Q: The target is large ribosomal subunit protein uL24 from a Chloroflexota bacterium.

Target sequence: MSNKMKLNDNVWVIAGKDIGKKGQIISIDLNKNKALVSGVNIIKRHQAPRSQSDPGGIIEKEAFIHCSNLKVICPSCDSPTRVGFRLLNDGKRARYCKIQKCNEVID

Starting minibinder: GGEPYEPMTPADRAEFNRQMRDLVDRLLDVMDREPEKAERVLPAFMEAQARAGAQADNKNVAMRELREHEALVELVQ

In silico complex, binder last:
């Protein structure tokens, strides 16, 4: 099954508590169709000290967001878009922006 | 401010999110085929979401936000 979202994609949150926010994907759970988005869905948790450089305490970190609440922002046209797949000249598959005036490869 | 208070239930929040996702899909459907039409409303649509009224715990405010977004999508369908 092809993935429409990848690490480092810029995304727009279209539903849920973080609706309207934008951020970059920093982690993806393909099996559960969820992602961590930098700066989005921040939670607080207590974390014990792990080293001198990581003393712990109350920290903020991203929590997973379901990918159905996200849309990819095309880096070429800077618009939210649906991702399509096409074969390149060498036969490899690439993601592309489905907006007709753009049609640029996203990969 | 000004809307009577009626609390959002979890079911209300789920339905709000479903309708908002549907509105985005409808707008992006126009964007795919007729981007210049969709671009006329997309900034206003995205700005309205960023104002965060969509996360209000007041159902009457949330439904007003849905109607505003739906009106924007209807302009280009």
């Amino acid at each position: 099954m092809s993935n429409k979202m990848k690490l480092n994609d810029n995304v727009w949150v279209i539903a849920g508590k973080d609706i309207g926010k934008k951020g970059q994907i920093i982690s993806i759970d393909l099996n559960k169709n969820k992602a961590l988005v930098s700066g989005v869905n921040i939670i607080k948790r207590h974390q014990a000290p792990r080293s001198q450089s990581d003393p712990g305490g109350i920290i903020e970190k991203e929590a997973f967001i379901h990918c159905s609440n996200l849309k990819v922002i095309c880096p070429s046209c800077d618009s939210p878009t649906r991702v399509g797949f096409r074969l390149l000249n060498d036969g490899k598959r690439a993601r592309y922006c489905k907006i007709q005036k753009c049609n640029e490869v996203i990969d | 401010g000004g809307e009577p208070y009626e609390p959002m239930t979890p079911a209300d929040r789920a339905e709000f999110n479903r309708q908002m996702r549907d509105l985005v899909d409808r707008l992006l459907d126009v964007m795919d085929r007729e981007p210049e039409k969709a671009e006329r409303v997309l900034p206003a649509f995205m700005e309205a979401q960023a104002r965060a009224g969509a996360q209000a715990d007041n159902k009457n405010v949330a439904m007003r936000e849905l109607r505003e977004h739906e009106a924007l999508v209807e302009l280009v369908q």

A: Every structure and outcome here is computed, and none is measured.

Q: The first step pairs Asp32→Asn in the binder's first helix with Leu42→Ala in its second. What happens?

A: The pair ranks far worse than the start. Neutral Asn32 keeps a backbone hydrogen bond to the target's Gln100 but loses the salt bridge to its Arg82, while little Ala42 no longer reaches the target's Pro80. Either loss could be responsible.

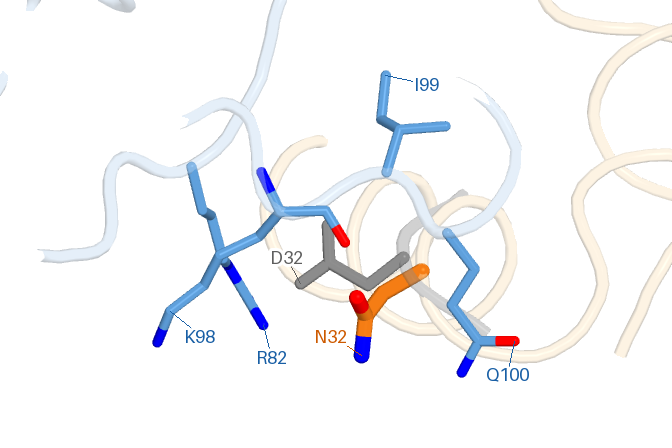
Asp32→Asn near the target's Arg82 and Gln100, with the old side chain gray, the new one orange and target residues blue. These views use one predicted model apiece and draw its polar contacts as dashes; the description keeps to bonds found in a majority of the models.

Q: What about Met46→Pro in the second helix, with Gln55→Arg in the following loop?

A: This ranks far worse too, with no reliable placement of the binder. Met46 lies against the target's Trp12 and Pro80, whereas Gln55 has no lasting contact. Proline tends to break helices, making it the likelier cause, though it isn't tested alone.

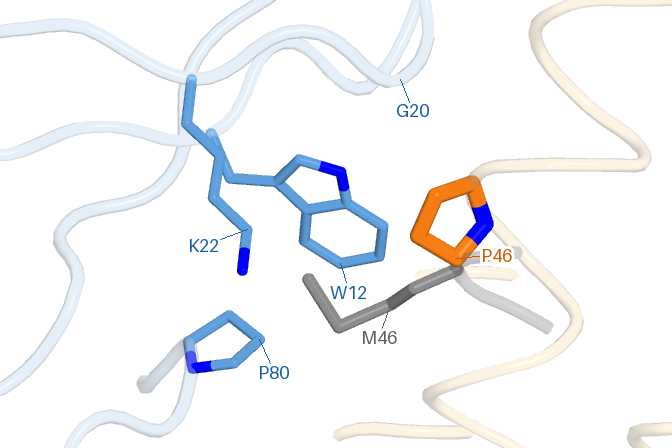
Met46→Pro beside the target's Trp12 and Pro80.

Q: And Phe45→Met alone, in the second helix?

A: It is predicted to weaken binding. Phe45 rests against the target's Trp12, and methionine fails to hold that contact. A flat aromatic ring probably suits tryptophan better than a flexible chain does.

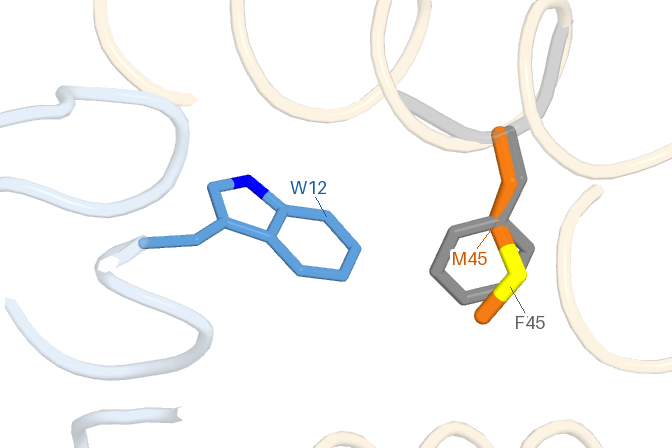
Phe45→Met next to the target's Trp12.

Q: How does Met31→Phe, late in the first helix, fare?

A: It ranks worse. Both side chains touch the target's Ile99, but other contacts shift: binder Leu28 gains the target's Thr81, while binder Pro35 loses Ile99 and Met46 loses Pro80. The rigid ring may nudge the helices out of place.

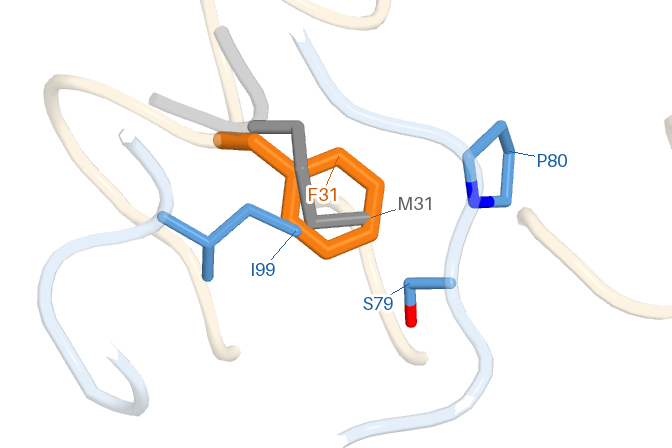
Met31→Phe with the target's Pro80 and Ile99.

Q: What does Asp32→Glu do?

A: It is predicted to strengthen binding, and this becomes the working design. Glu32 retains the salt bridge to the target's Arg82 and the backbone hydrogen bond to Gln100, and it also lies against Lys98. The extra methylene seems to add reach without sacrificing the charge.

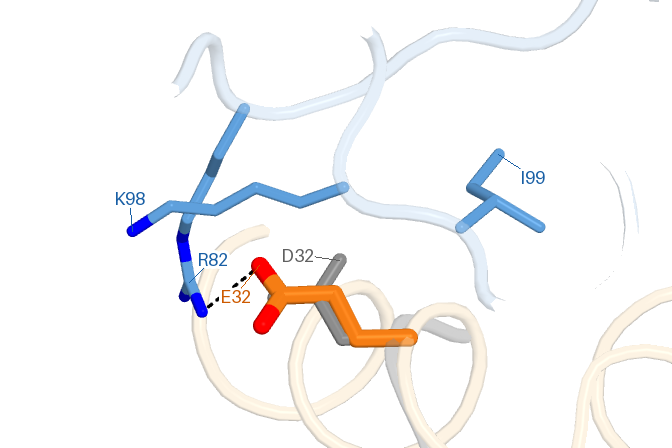
Asp32→Glu between the target's Arg82 and Lys98.

Q: Next come Ala50→Gln in the second helix and Ala56→Ser in the loop. How do they compare?

A: They rank better, and both join the working design. Ala50 only grazes the target's Ile19 and Gly20, whereas Gln50 settles against Gly20 and hydrogen-bonds to its backbone, which glycine leaves accessible. Ser56, like the alanine, makes no lasting contact, but binder Gln55 now touches the target's Ile19 and bonds to the Lys17 backbone. The credit can't be divided between the mutations.

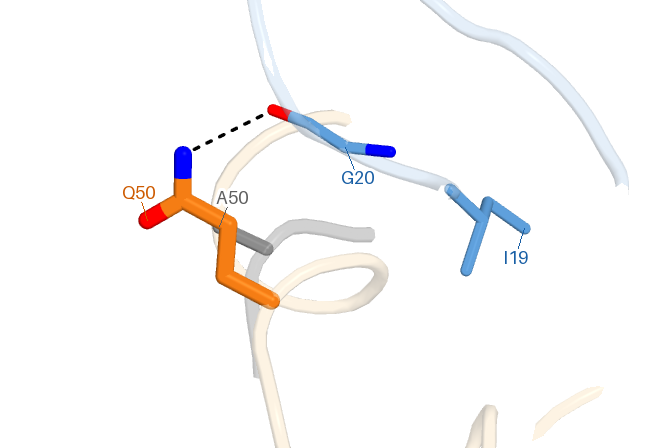
Ala50→Gln by the target's Ile19 and Gly20.

Q: What about Asn17→Asp in the binder's first helix?

A: The ranking is essentially unchanged, so Asn17 stays. Both residues sit against the target's Ala15 and hydrogen-bond to its Gly16 backbone. Their similar shape apparently matters more here than charge.

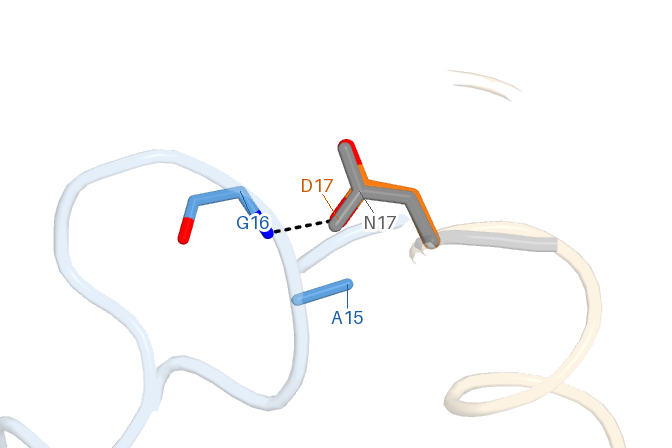
Asn17→Asp at the target's Ala15 and Gly16.

Q: And Met20→Leu in the first helix, together with Phe45→Lys?

A: That variant is predicted to bind far worse. Leu20 preserves methionine's contact with the target's Ile19, but Lys45 loses Trp12. Binder Gln49 also loses its hydrogen bond to Trp12, and Gln55 leaves Ile19. Given the earlier methionine result, removing the ring at 45 probably contributes, although Leu20 may too.

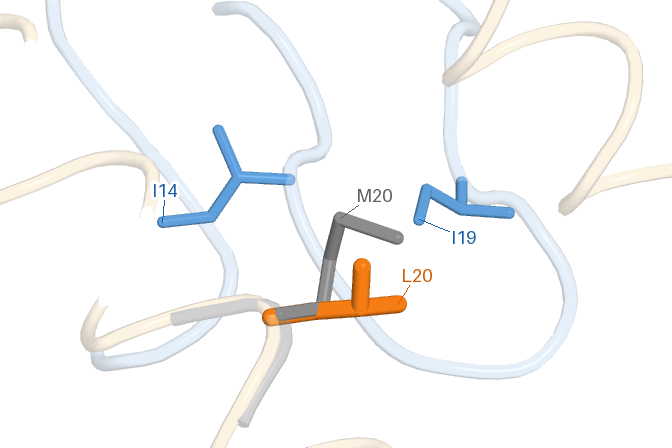
Met20→Leu near the target's Ile14 and Ile19.

Q: What follows from Asn17→Gln with Gln49→Ser in the second helix?

A: The pair ranks worse. Gln17 keeps asparagine's contacts. Gln49 touches the target's Trp12 and Ile19 and hydrogen-bonds to Trp12 and the Ile14 backbone, whereas serine merely brushes this patch. Binder Arg21 also loses the target's Ile14, and Gln55 its bond to Lys17. A small polar group may suit this greasy patch poorly, but neither mutation is isolated.

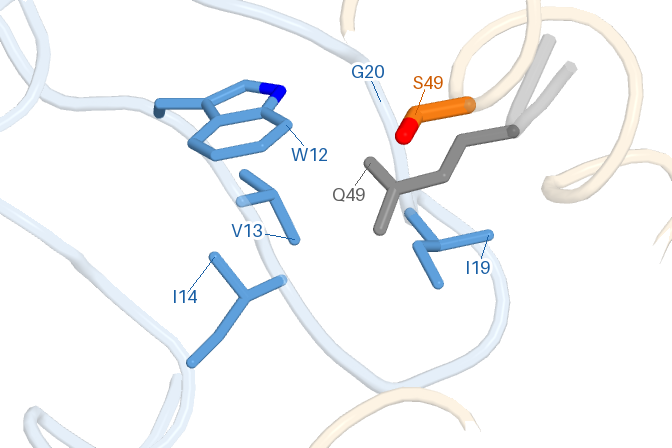
Gln49→Ser facing the target's Trp12, Ile14 and Ile19.

Q: How about Glu32→Arg with Phe45→Ile?

A: It ranks far worse, and the prediction settles on no dependable binding arrangement. Arg32 would put a positive charge by the target's Arg82 and Lys98, where glutamate fits, and Ile45 removes the ring that meets Trp12. Both could hurt.

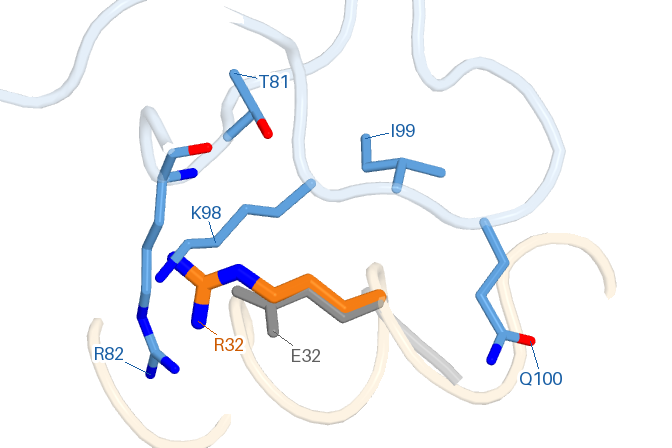
Glu32→Arg laid onto the earlier design's pose, near the target's Arg82 and Lys98.

Q: What do Gln49→Ala and Ala62→Val, in the third helix, do together?

A: They are predicted to strengthen binding, and the working design takes both. Ala49 gives up glutamine's hydrogen bonds and its Trp12 contact, touching just the target's Ile19. Position 62 has no stable target contact before or after.

Elsewhere, binder Phe16 reaches Ile19, and Ser56 leans on the target's Lys17 and bonds to its backbone, while Gln55 loses its contacts and Arg21 leaves Ile14. A small, nonpolar, helix-favoring residue at 49 may let this region settle differently, though Val62 could contribute indirectly.

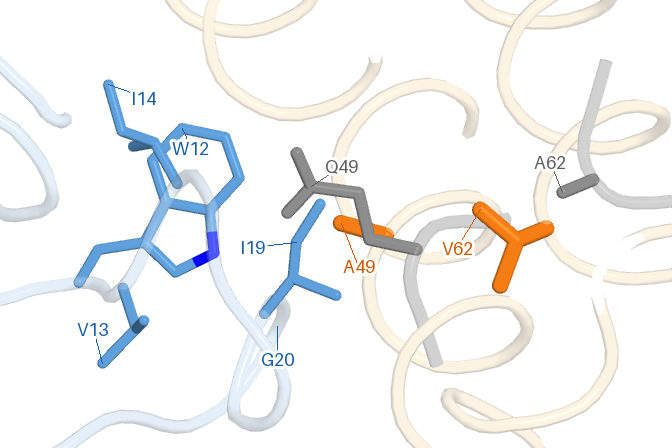
Gln49→Ala and Ala62→Val, with the target's Trp12, Ile14 and Ile19.

Q: What about Arg21→His and Asp25→Trp, both in the first helix?

A: They rank about level with the working design, which stays as it is. Like arginine, His21 hydrogen-bonds to the target's Asn69; it also bonds to the Ser68 backbone and touches Ile14. Trp25 trades aspartate's salt bridges with the target's Lys71 and Arg82 for packing against Arg82. Binder Glu32 regains a backbone bond to Gln100 that the working design lacks. Gains and losses may cancel.

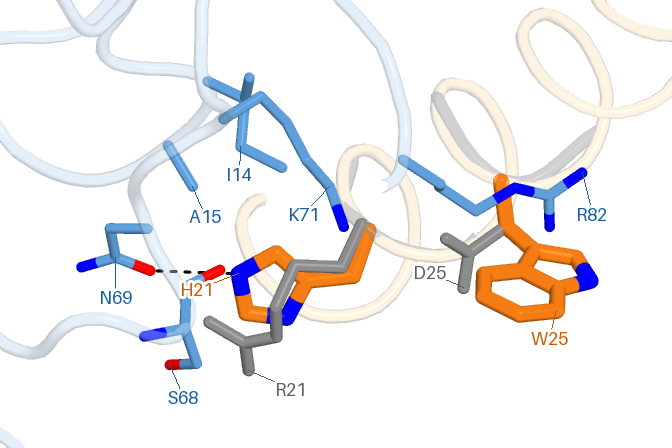
Arg21→His and Asp25→Trp along the target's Ser68, Asn69, Lys71 and Arg82.

Q: And Leu42→Val with Ser56→Thr?

A: Predicted binding is far weaker. Val42 still meets the target's Pro80, but Thr56 loses both serine's hydrogen bond and its packing with the target's Lys17. Threonine's extra methyl may not fit the loop, and valine is less comfortable than leucine in a helix, so either could matter.

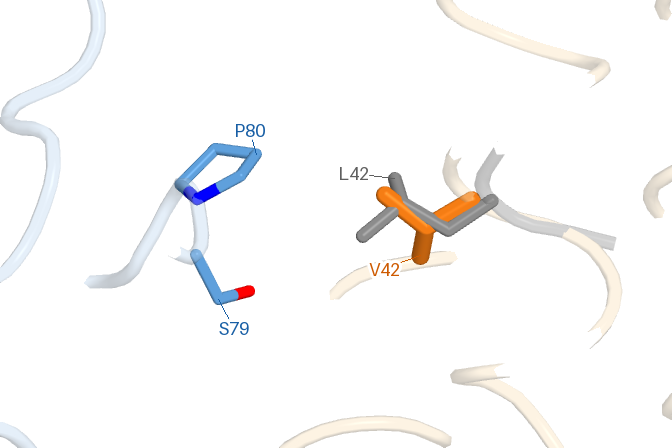
Leu42→Val beside the target's Ser79 and Pro80.

Q: How do Glu32→Trp and Ala49→Asn fare?

A: They rank far worse. Trp32 still touches the target's Lys98 but cannot form the Arg82 salt bridge. Asn49 adds Trp12 to alanine's Ile19 contact, while binder Gln55 replaces Ser56 at the target's Lys17 and Pro35 leaves Ile99. The missing charge and the rearranged loop are both plausible causes.

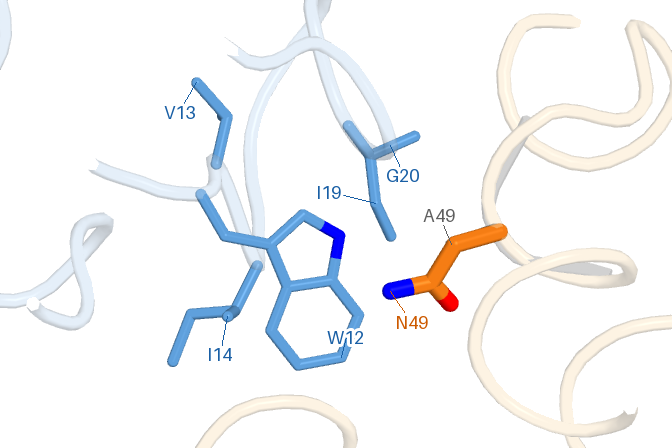
Ala49→Asn near the target's Trp12 and Ile19.

Q: What happens with Arg13→Asn and Asp29→His in the first helix?

A: The variant is predicted to bind far worse. Arg13 skims the target's Gly16 and Lys17, and asparagine has no lasting contact. His29 reduces a salt bridge with the target's Arg82 to a hydrogen bond, probably a poorer match for that charge. Binder Asp25 also loses its backbone hydrogen bond with Arg82, and Ser56 leaves Lys17.

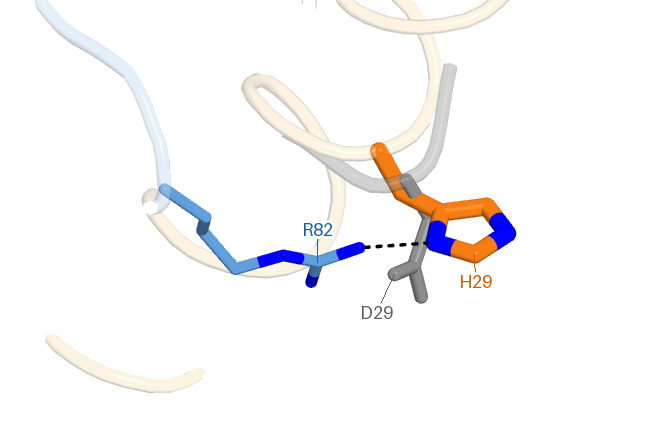
Asp29→His at the target's Arg82.

Q: And Arg13→Glu with Glu32→Asp?

A: This also ranks far worse. Glu13 doesn't engage the target, and the shorter Asp32 now scarcely reaches its Arg82, Lys98 and Gln100. Binder Pro35 loses the target's Ile99 and Lys101, and Ser56 its bond to Lys17. This fits the earlier preference for glutamate at 32, but position 13 may share the blame.

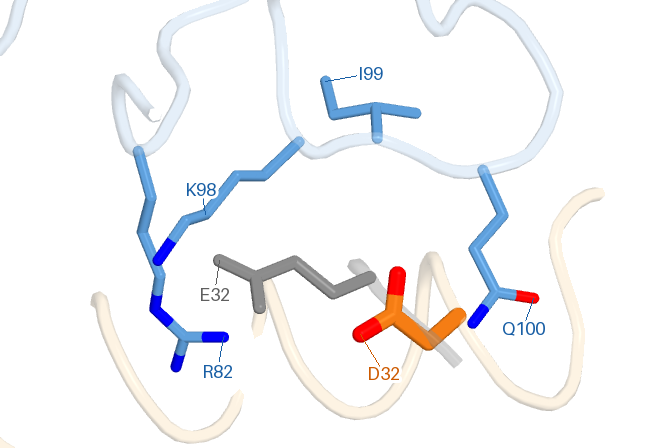
Glu32→Asp with the target's Arg82, Lys98 and Gln100.

Q: What does Arg13→His do by itself?

A: Even alone, it is predicted to weaken binding greatly. Arginine's faint contact with the target's Gly16 and Lys17 disappears, which hardly explains so large a drop. Binder Ser56 again loses its hydrogen bond to Lys17, as with every replacement at 13, so Arg13 may help position the loop.

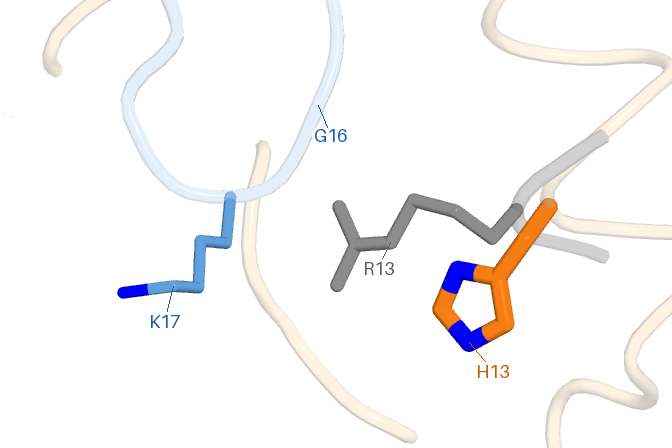
Arg13→His near the target's Gly16 and Lys17.

Q: What about Leu42→Ile with Ala49→Ile?

A: The pair ranks worse. Ile42 keeps the contact with the target's Pro80, and Ile49 spreads beyond Ile19 onto Trp12 and Gly20. However, binder Pro35 loses the target's Ile99, and Ser56 stops resting against Lys17. Branched side chains in this helix may disturb the fit elsewhere.

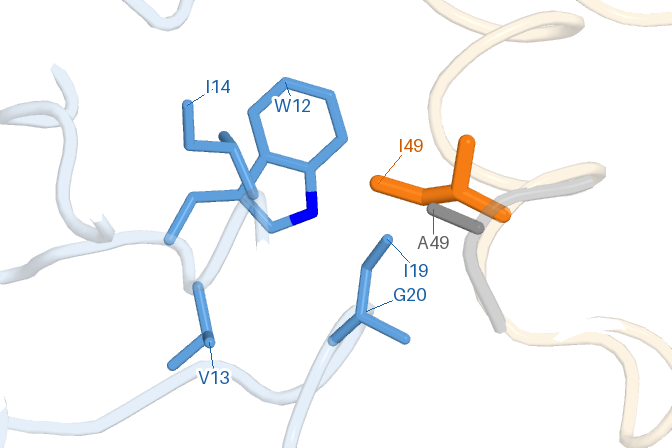
Ala49→Ile against the target's Trp12, Ile19 and Gly20.

Q: Which design comes out best overall?

A: The working design carrying Asp32→Glu, Gln49→Ala, Ala50→Gln, Ala56→Ser and Ala62→Val. It ranks far better than the start, and its interface is predicted with confidence.

Final sequence: GGEPYEPMTPADRAEFNRQMRDLVDRLLDVMEREPEKAERVLPAFMEAAQRAGAQSDNKNVVMRELREHEALVELVQ

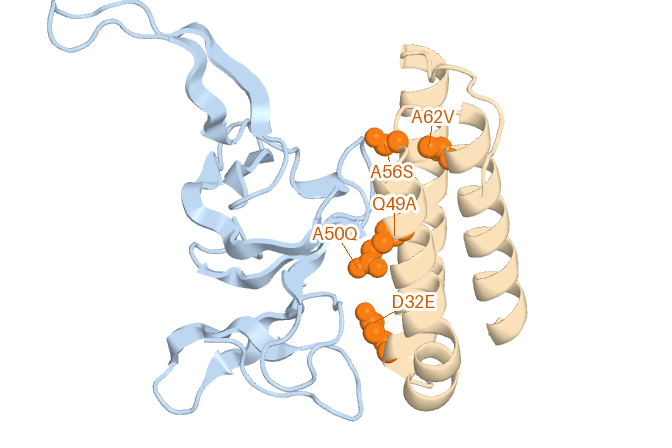
The whole final complex, with the target pale blue, the binder pale orange and side chains that differ from the start as orange spheres.

Q: So what does this target want from a binder?

A: The predictions favor acidic residues facing its basic patch. Binder Asp25, Asp29 and Glu32 surround the target's Arg82, with Asp25 also pairing with Lys71, and binder Glu39 pairs with Lys101. Glutamate is the best residue tried at 32, while 25 tolerates tryptophan, at least alongside His21.

They also favor well-fitted nonpolar contacts: the binder's aromatic Phe45 and Met46 on the target's Trp12, Leu42 on Pro80, flexible Met31 and Pro35 on Ile99, and Phe16, Met20 and small Ala49 on Ile19. Binder Val24 and Leu28 lie against the target's Lys71, though neither is varied.

Polar binder residues complete the interface: Asn17 or aspartate at the target's Gly16 backbone, Arg21 at Asn69, Gln50 by Gly20 and Ser56 at the Lys17 backbone. Arg13 is favored despite its slight contact.

The predictions argue against replacing Arg13 or Phe45, or putting phenylalanine at 31. Less certainly, because these mutations come in pairs, they disfavor losing the acid at 29 or 32, proline at 46, threonine at 56, replacing Leu42, and polar or bulky residues at 49.